# Stepwise mutation of a minibinder against Helicobacter ThiS

The starting design was a 90-residue helical minibinder that rested its first two helices against the strands and adjoining loops of the Helicobacter sulfur carrier protein ThiS. All structures and binding outcomes described here were computed, and none was measured.

Target sequence: MELIINGEIKTFSNNISISNLLKELSIEERVVAISLNLDIVKKELWDQTILKDNDRLELLQFMSGG

Starting design: NPVADLELAEIIVDVAENYVNQLKRLAKTAKTPEKVRLVRESAQNILKVLKKIKAAVPDEPELRKKIEKLLKRLEKILKEFDKRMKKVLQ

The two are predicted to dock like this:
Amino acid sequence: MELIINGEIKTFSNNISISNLLKELSIEERVVAISLNLDIVKKELWDQTILKDNDRLELLQFMSGG
Amino acid sequence: NPVADLELAEIIVDVAENYVNQLKRLAKTAKTPEKVRLVRESAQNILKVLKKIKAAVPDEPELRKKIEKLLKRLEKILKEFDKRMKKVLQ
Repeated sequence: MELIINGEIKTFSNNISISNLLKELSIEERVVAISLNLDIVKKELWDQTILKDNDRLELLQFMSGG
Repeated sequence: NPVADLELAEIIVDVAENYVNQLKRLAKTAKTPEKVRLVRESAQNILKVLKKIKAAVPDEPELRKKIEKLLKRLEKILKEFDKRMKKVLQ
């Protein structure tokens, strides 16, 4: 499955959730907002939101090395 | 809770500048029509998100100023993408 994440194409397993995506990218604690196909997805929905091929995500995150 | 929403909006706007900088870097290195289009679309998406946040904070002049600066940067980036898109497609 291919996703467009912050303007870049990345490949992942099929049927992953937003939460699983963030864990795979090791950014879960840094992400403060997510746009999925122009819609803001609230944090309480990340576990149940399943990503599809060619989904577009804008991940807004802290950049500080916490 | 309005206070929590404002605090979150401030954090999102602060980190959005980092993302705008990332998009500018990607724009400089995008060499194919597909990459140019993908980065341009992400810039459009963030512009729309920032407009929604600005509309949600009508009584916050400093935050609104910061959002407006980011919107102007994104509009400039989008103009550069439009020029790059024409050049790459030719």

On binder helix 1, I11, I12, V15 and N18 covered a largely nonpolar patch formed by target V32, A33 and L60 through M63, while binder Y19 hydrogen-bonded to target N6 and E58. Helix 2 ran from target I4 and I9, across R56 and E58, to the target loop bearing L38 and I40. Each step mutated the binder and was compared with the baseline, the best design up to that point.

## The two contact helices and their surroundings

Step 1 concerned E34D/E41M, which was predicted to leave binding about the same. On helix 2, binder E34 had only grazed target I9, and D34 made no stable contact. Binder E41 had formed a salt bridge with target R56, which the uncharged M41 scarcely reached. That ion pair therefore appeared to contribute little, although the mutations were not tested separately. Neither was kept.

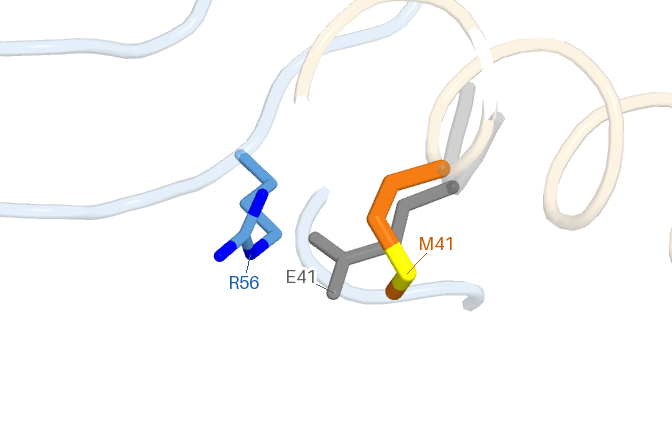
Binder E41M beside target R56, with the old side chain in gray, the new one in orange and the target residue in blue. Only one of the repeated predictions is pictured each time, with dashes for its possible hydrogen bonds; only those that persist from model to model count as bonds in the text.

In step 2, V49L was annotated as neutral for predicted affinity. Both valine and leucine at this helix 2 position packed against target I40, suggesting that the contact could accommodate a slightly longer aliphatic side chain without benefiting from it. The baseline retained V49.

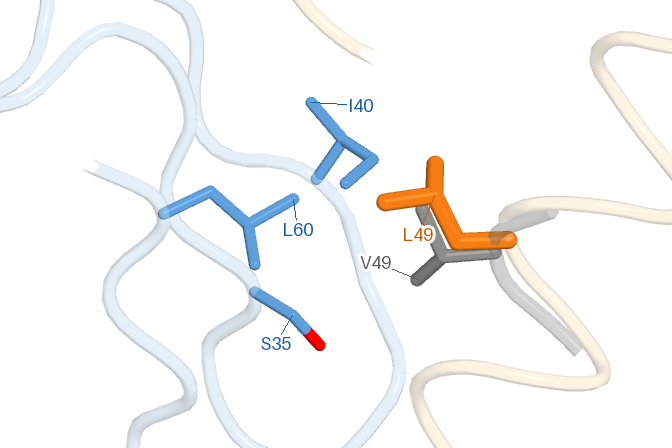
Binder V49L with target S35, I40 and L60.

For V15F/L38W, in step 3, predicted affinity went down. Binder V15 had sat among target V32, L60, Q61 and F62, and binder L38 had lain against target I4 and I9. The variant could not be placed on the target with confidence, so its contacts were unknown. Aromatic bulk may have crowded either site, and the pair was dropped.

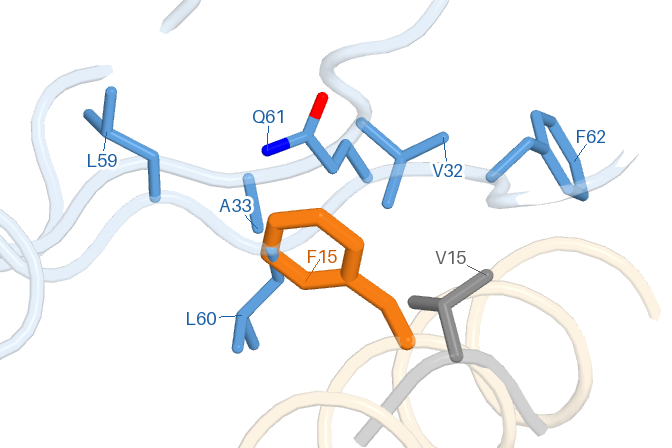
Binder V15F, overlaid on the baseline pose, with target residues including V32, L60, Q61 and F62.

Step 4 turned to L6P, which made little difference to modelled binding. Neither residue had a lasting contact with the target. Proline usually disrupts a helix, but it was probably tolerated here because the position lay at the start of helix 1, where its missing amide hydrogen matters less. It was not carried forward.

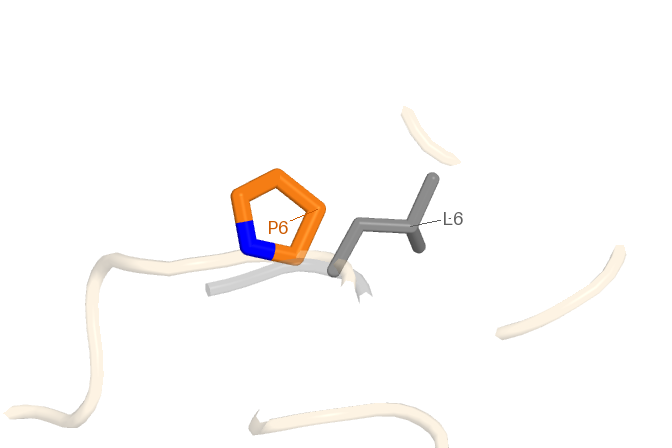
Binder L6P, with no target residue near enough to be drawn.

In step 5, N18W was predicted to be affinity-reducing. Binder N18, on helix 1, had packed against target M63, whereas the tryptophan variant had no reliable binding pose. The large indole may have fitted poorly beside this target loop, though no new contacts were available to support that reading. N18 stayed.

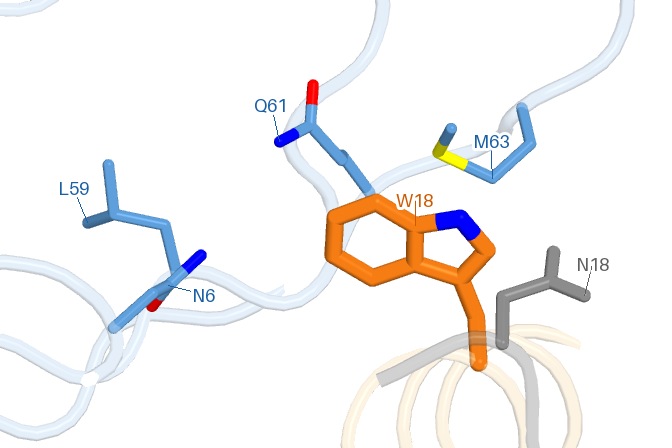
Binder N18W, overlaid on the baseline pose, with target N6, L59, Q61 and M63.

For V36A/K69E, in step 6, computed affinity was flat. Binder positions 36, on helix 2, and 69, on helix 3, made no persistent target contact before or after mutation. A smaller side chain and a charge reversal were thus apparently tolerated outside the interface, and the baseline was unchanged.

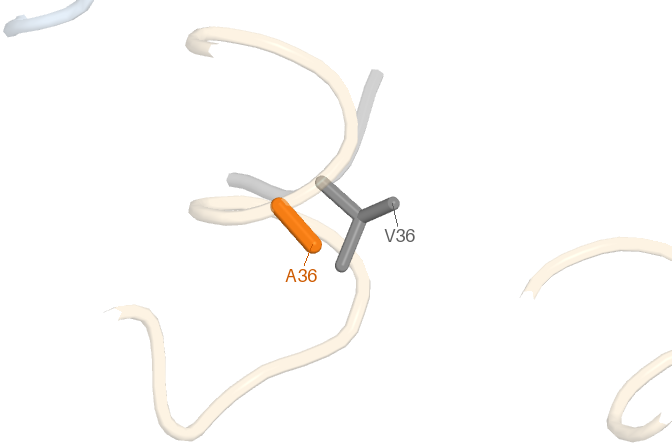
Binder V36A, with no target residue within drawing range.

## The strand face around target E58 and L60

Step 7 introduced N45R, which was predicted to hurt binding. Binder N45, on helix 2, had packed against target L38 and E58 and hydrogen-bonded to the latter. Arginine could in principle have paired with that glutamate, yet the variant's placement was uncertain. Its length, or repulsion from nearby target R56, may have outweighed any attraction. The mutation was discarded.

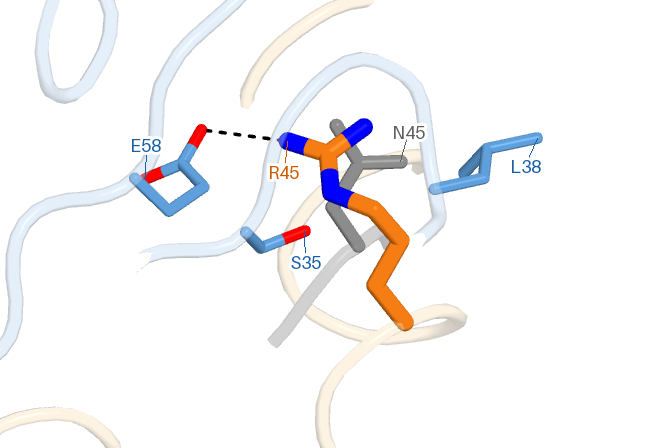
Binder N45R with target S35, L38 and E58.

In step 8, Y19R was predicted to be strongly affinity-enhancing. The helix 1 tyrosine had hydrogen-bonded to target N6 and E58 and packed against both, as well as L60. Arginine preserved the packing on N6 and L60, gave up the E58 contacts and hydrogen-bonded to the backbone of N6. Elsewhere, binder S42 lost its bond to the backbone of target G7.

Arginine combines a flexible aliphatic stem with a tip rich in hydrogen-bond donors, so it plausibly reached a backbone carbonyl while still covering the target leucine. Y19R entered the baseline.

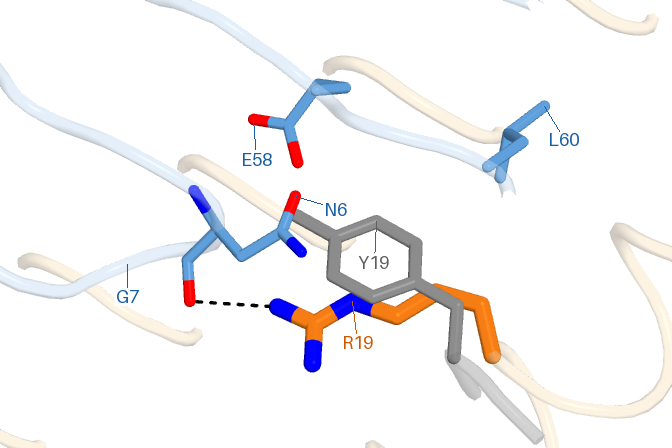
Binder Y19R with target N6, G7, E58 and L60.

For I12F, in step 9, predicted affinity went up. Binder I12, on helix 1, had contacted only target A33, whereas F12 spanned A33, S35, I40 and L60. Binder L8 and I53 also came to rest against target I40. The ring seemed to fill space that isoleucine had left open, joining the packing on the strands to that on the neighboring loop. I12F was carried forward alongside Y19R.

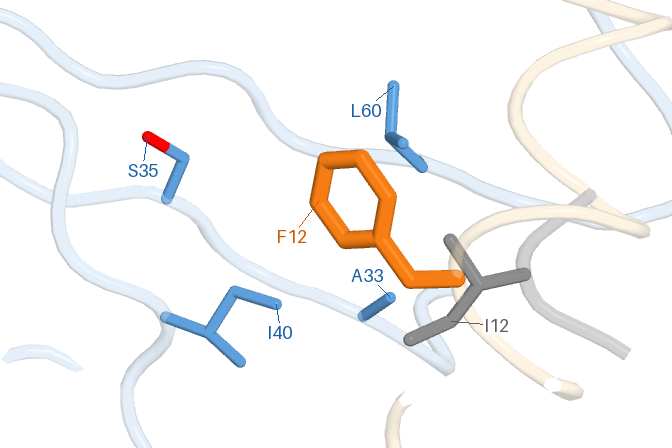
Binder I12F with target A33, S35, I40 and L60.

## The target D39 loop and the adjacent strands

Step 10 brought in K52E, which was predicted to hurt binding severely. Binder K52, on helix 2, had hydrogen-bonded to the backbone of target L38 and, in this baseline, formed a salt bridge with target D39. Glutamate made neither interaction and put a negative charge close to that aspartate. The loss of a donor, together with charge repulsion, was the likely cause, and K52 was retained.

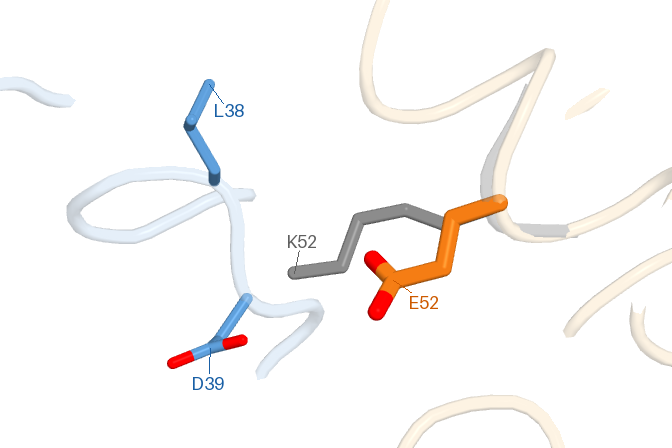
Binder K52E with target L38 and D39.

In step 11, S42R/I46L was annotated as strongly reducing predicted affinity. On helix 2, binder S42 had hydrogen-bonded to target E58, while I46 had packed against target E58 and L60. R42 instead lay against target N6 and bonded to its backbone, and L46 only brushed L60.

Binder R19 lost its own bond to the N6 backbone and engaged the target's N6 side chain, E58 and L59 backbone. Binder I11 left target V32, and binder N18 lost a hydrogen bond to the backbone of target Q61. The two arginines may have competed for one site, but poorer packing at position 46 could also have been responsible. Neither mutation was adopted.

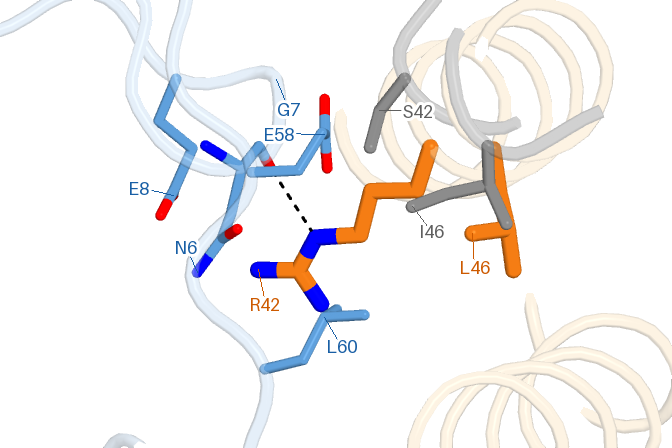
Binder S42R/I46L with target N6, G7, E8, E58 and L60.

For A16F, in step 12, computed affinity fell sharply. Binder A16, on helix 1, had made only marginal contact with target L60, and F16 packed against it. New contacts also joined binder I11, F12 and R19 to target F62, V32 and E58, respectively. However, binder L8 lost target I40 and K42, and binder F12 also lost I40. The extra ring probably levered helix 1 away from that loop, at a cost the added contacts did not repay. Alanine remained in the baseline.

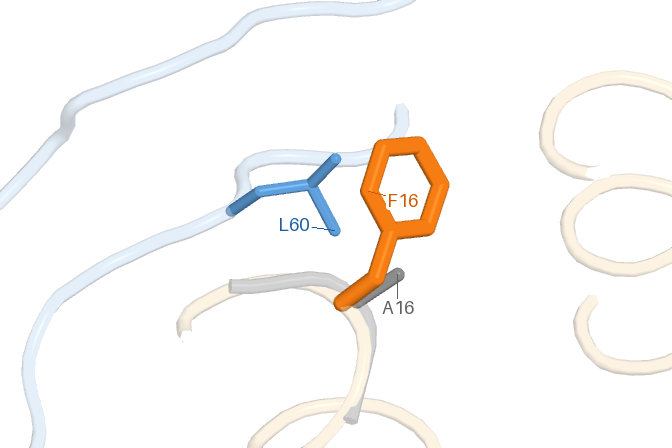
Binder A16F beside target L60.

## The flanking loops and strand edges

Step 13 concerned V3F/V15A, which was predicted to help binding. In the binder's N-terminal loop, V3 had touched target I40, and F3 extended over both D39 and I40. On helix 1, A15 kept valine's contacts with target L60 and F62 but not those with V32 and Q61. The salt bridge from binder K52 to target D39 disappeared, suggesting that it was dispensable.

The gain could have come from broader coverage of the loop, relief of crowding at position 15, or both. The two mutations entered the baseline together.

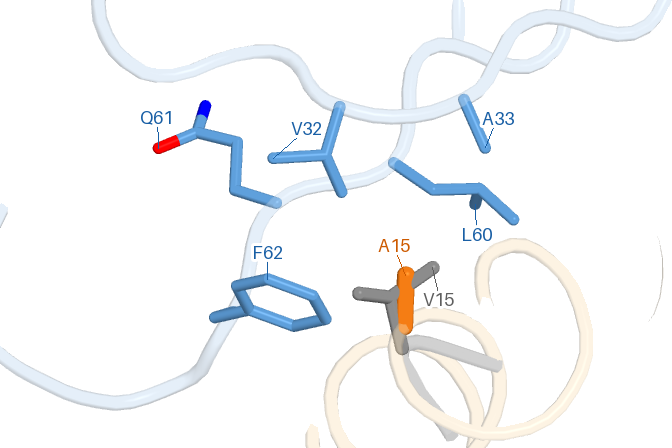
Binder V15A with target V32, A33, L60, Q61 and F62.

In step 14, K35Y/K52Y was modelled as affinity-reducing. On helix 2, binder K35 had formed a salt bridge with target E8, and binder K52 had bonded to the backbone of target L38. The tyrosines made only glancing contacts, Y35 with target G7 and E8 and Y52 with target L38, while binder F3 lost its packing on target D39. Flexible, positively charged donors seemed better suited to these sites than rigid rings, although the loss could not be apportioned between them. Both lysines were kept.

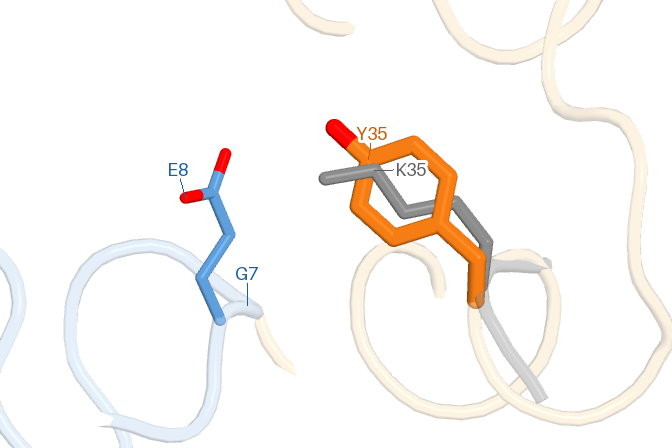
Binder K35Y with target G7 and E8.

For N18S/L38F, in step 15, predicted affinity dropped steeply. Binder N18 had bonded to the backbone of target Q61 and packed against F62 and M63, whereas the shorter S18 made only a hydrogen bond to the M63 backbone. At binder position 38, phenylalanine contacted target G7 and I9, as leucine had. Packing was also lost between binder R19 and target N6, and between binder I46 and target L60. The contact changes were clearer at position 18, but the larger F38 might also have shifted the helices. The pair was rejected.

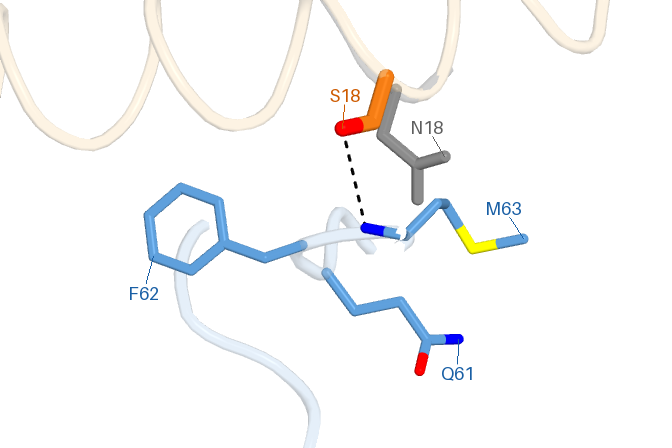
Binder N18S with target Q61, F62 and M63.

## The polar patch at target N6, R56 and E58

Step 16 introduced R19V, which was predicted to weaken binding greatly. Valine still packed against target L60 but lacked arginine's packing and backbone hydrogen bond at target N6, and binder I46 lost contact with L60. Since tyrosine, arginine and valine all touched L60, the advantage of arginine more likely lay in how it engaged N6. R19 was retained.

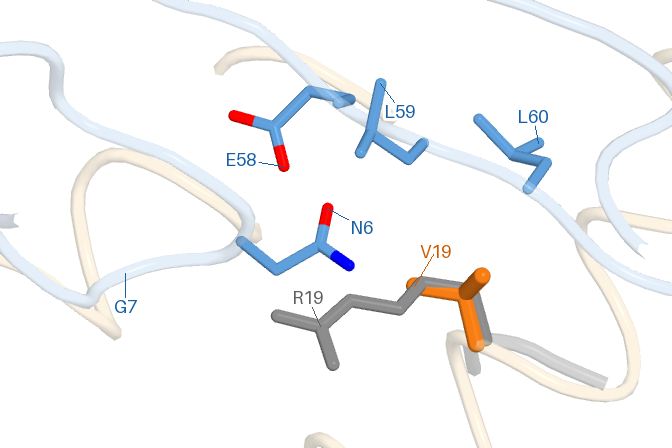
Binder R19V with target N6, G7, E58, L59 and L60.

In step 17, N45D was predicted to be affinity-neutral. Aspartate preserved the packing of this helix 2 position on target L38 and gained a salt bridge with target R56, but it replaced the hydrogen bond to target E58 with a close approach of like charges. Binder R19 also formed a salt bridge with E58. These gains and losses may have roughly cancelled, and the contrast with N45R suggested that the site tolerated a short acid better than a long base. The baseline kept N45.

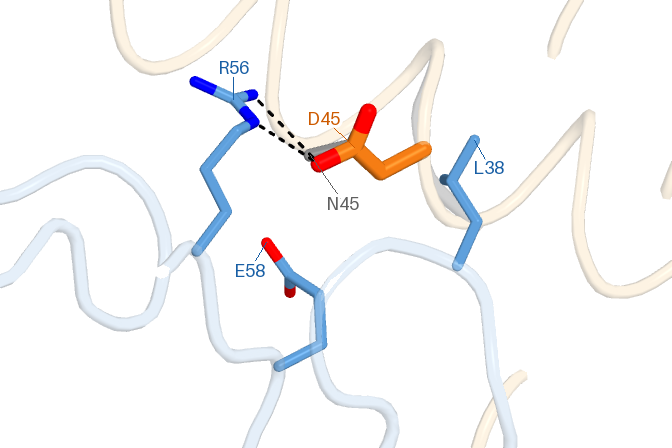
Binder N45D with target L38, R56 and E58.

## The complete interface

The best design overall was that of step 13, which carried V3F/I12F/V15A/Y19R. It was predicted to bind far better than the starting design, and its interface was modelled with confidence.

Final design: NPFADLELAEIFVDAAENRVNQLKRLAKTAKTPEKVRLVRESAQNILKVLKKIKAAVPDEPELRKKIEKLLKRLEKILKEFDKRMKKVLQ

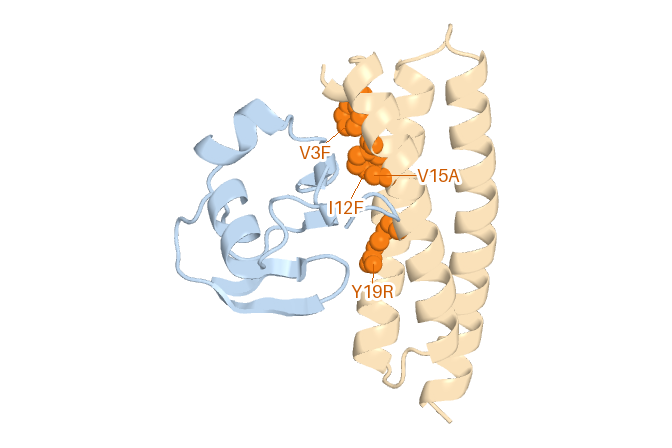
The final complex, with the target in pale blue, the binder in pale orange and the side chains that differ from the start as orange spheres.

Against ThiS, the predictions most clearly favored two features of binder helix 1: an arginine at position 19, reaching the backbone of target N6, and a phenylalanine at position 12, spanning target A33, S35, I40 and L60. They also favored an aromatic residue at position 3 combined with alanine at 15, a small side chain at 16, and asparagine at 18 beside target Q61 to M63.

On helix 2, the preferred designs had a short polar residue at 45, an aliphatic one at 49 and a lysine at 52 bonding to the backbone of target L38. Support for binder K35, L38, S42 and I46 came only from paired mutations. The predictions disfavored bulky rings at 16 and 18, valine at 19, arginine at 45 and a negative charge at 52 beside target D39. Added bulk appeared useful where it extended the packing around target I40 and costly where it drew the binder away from that loop.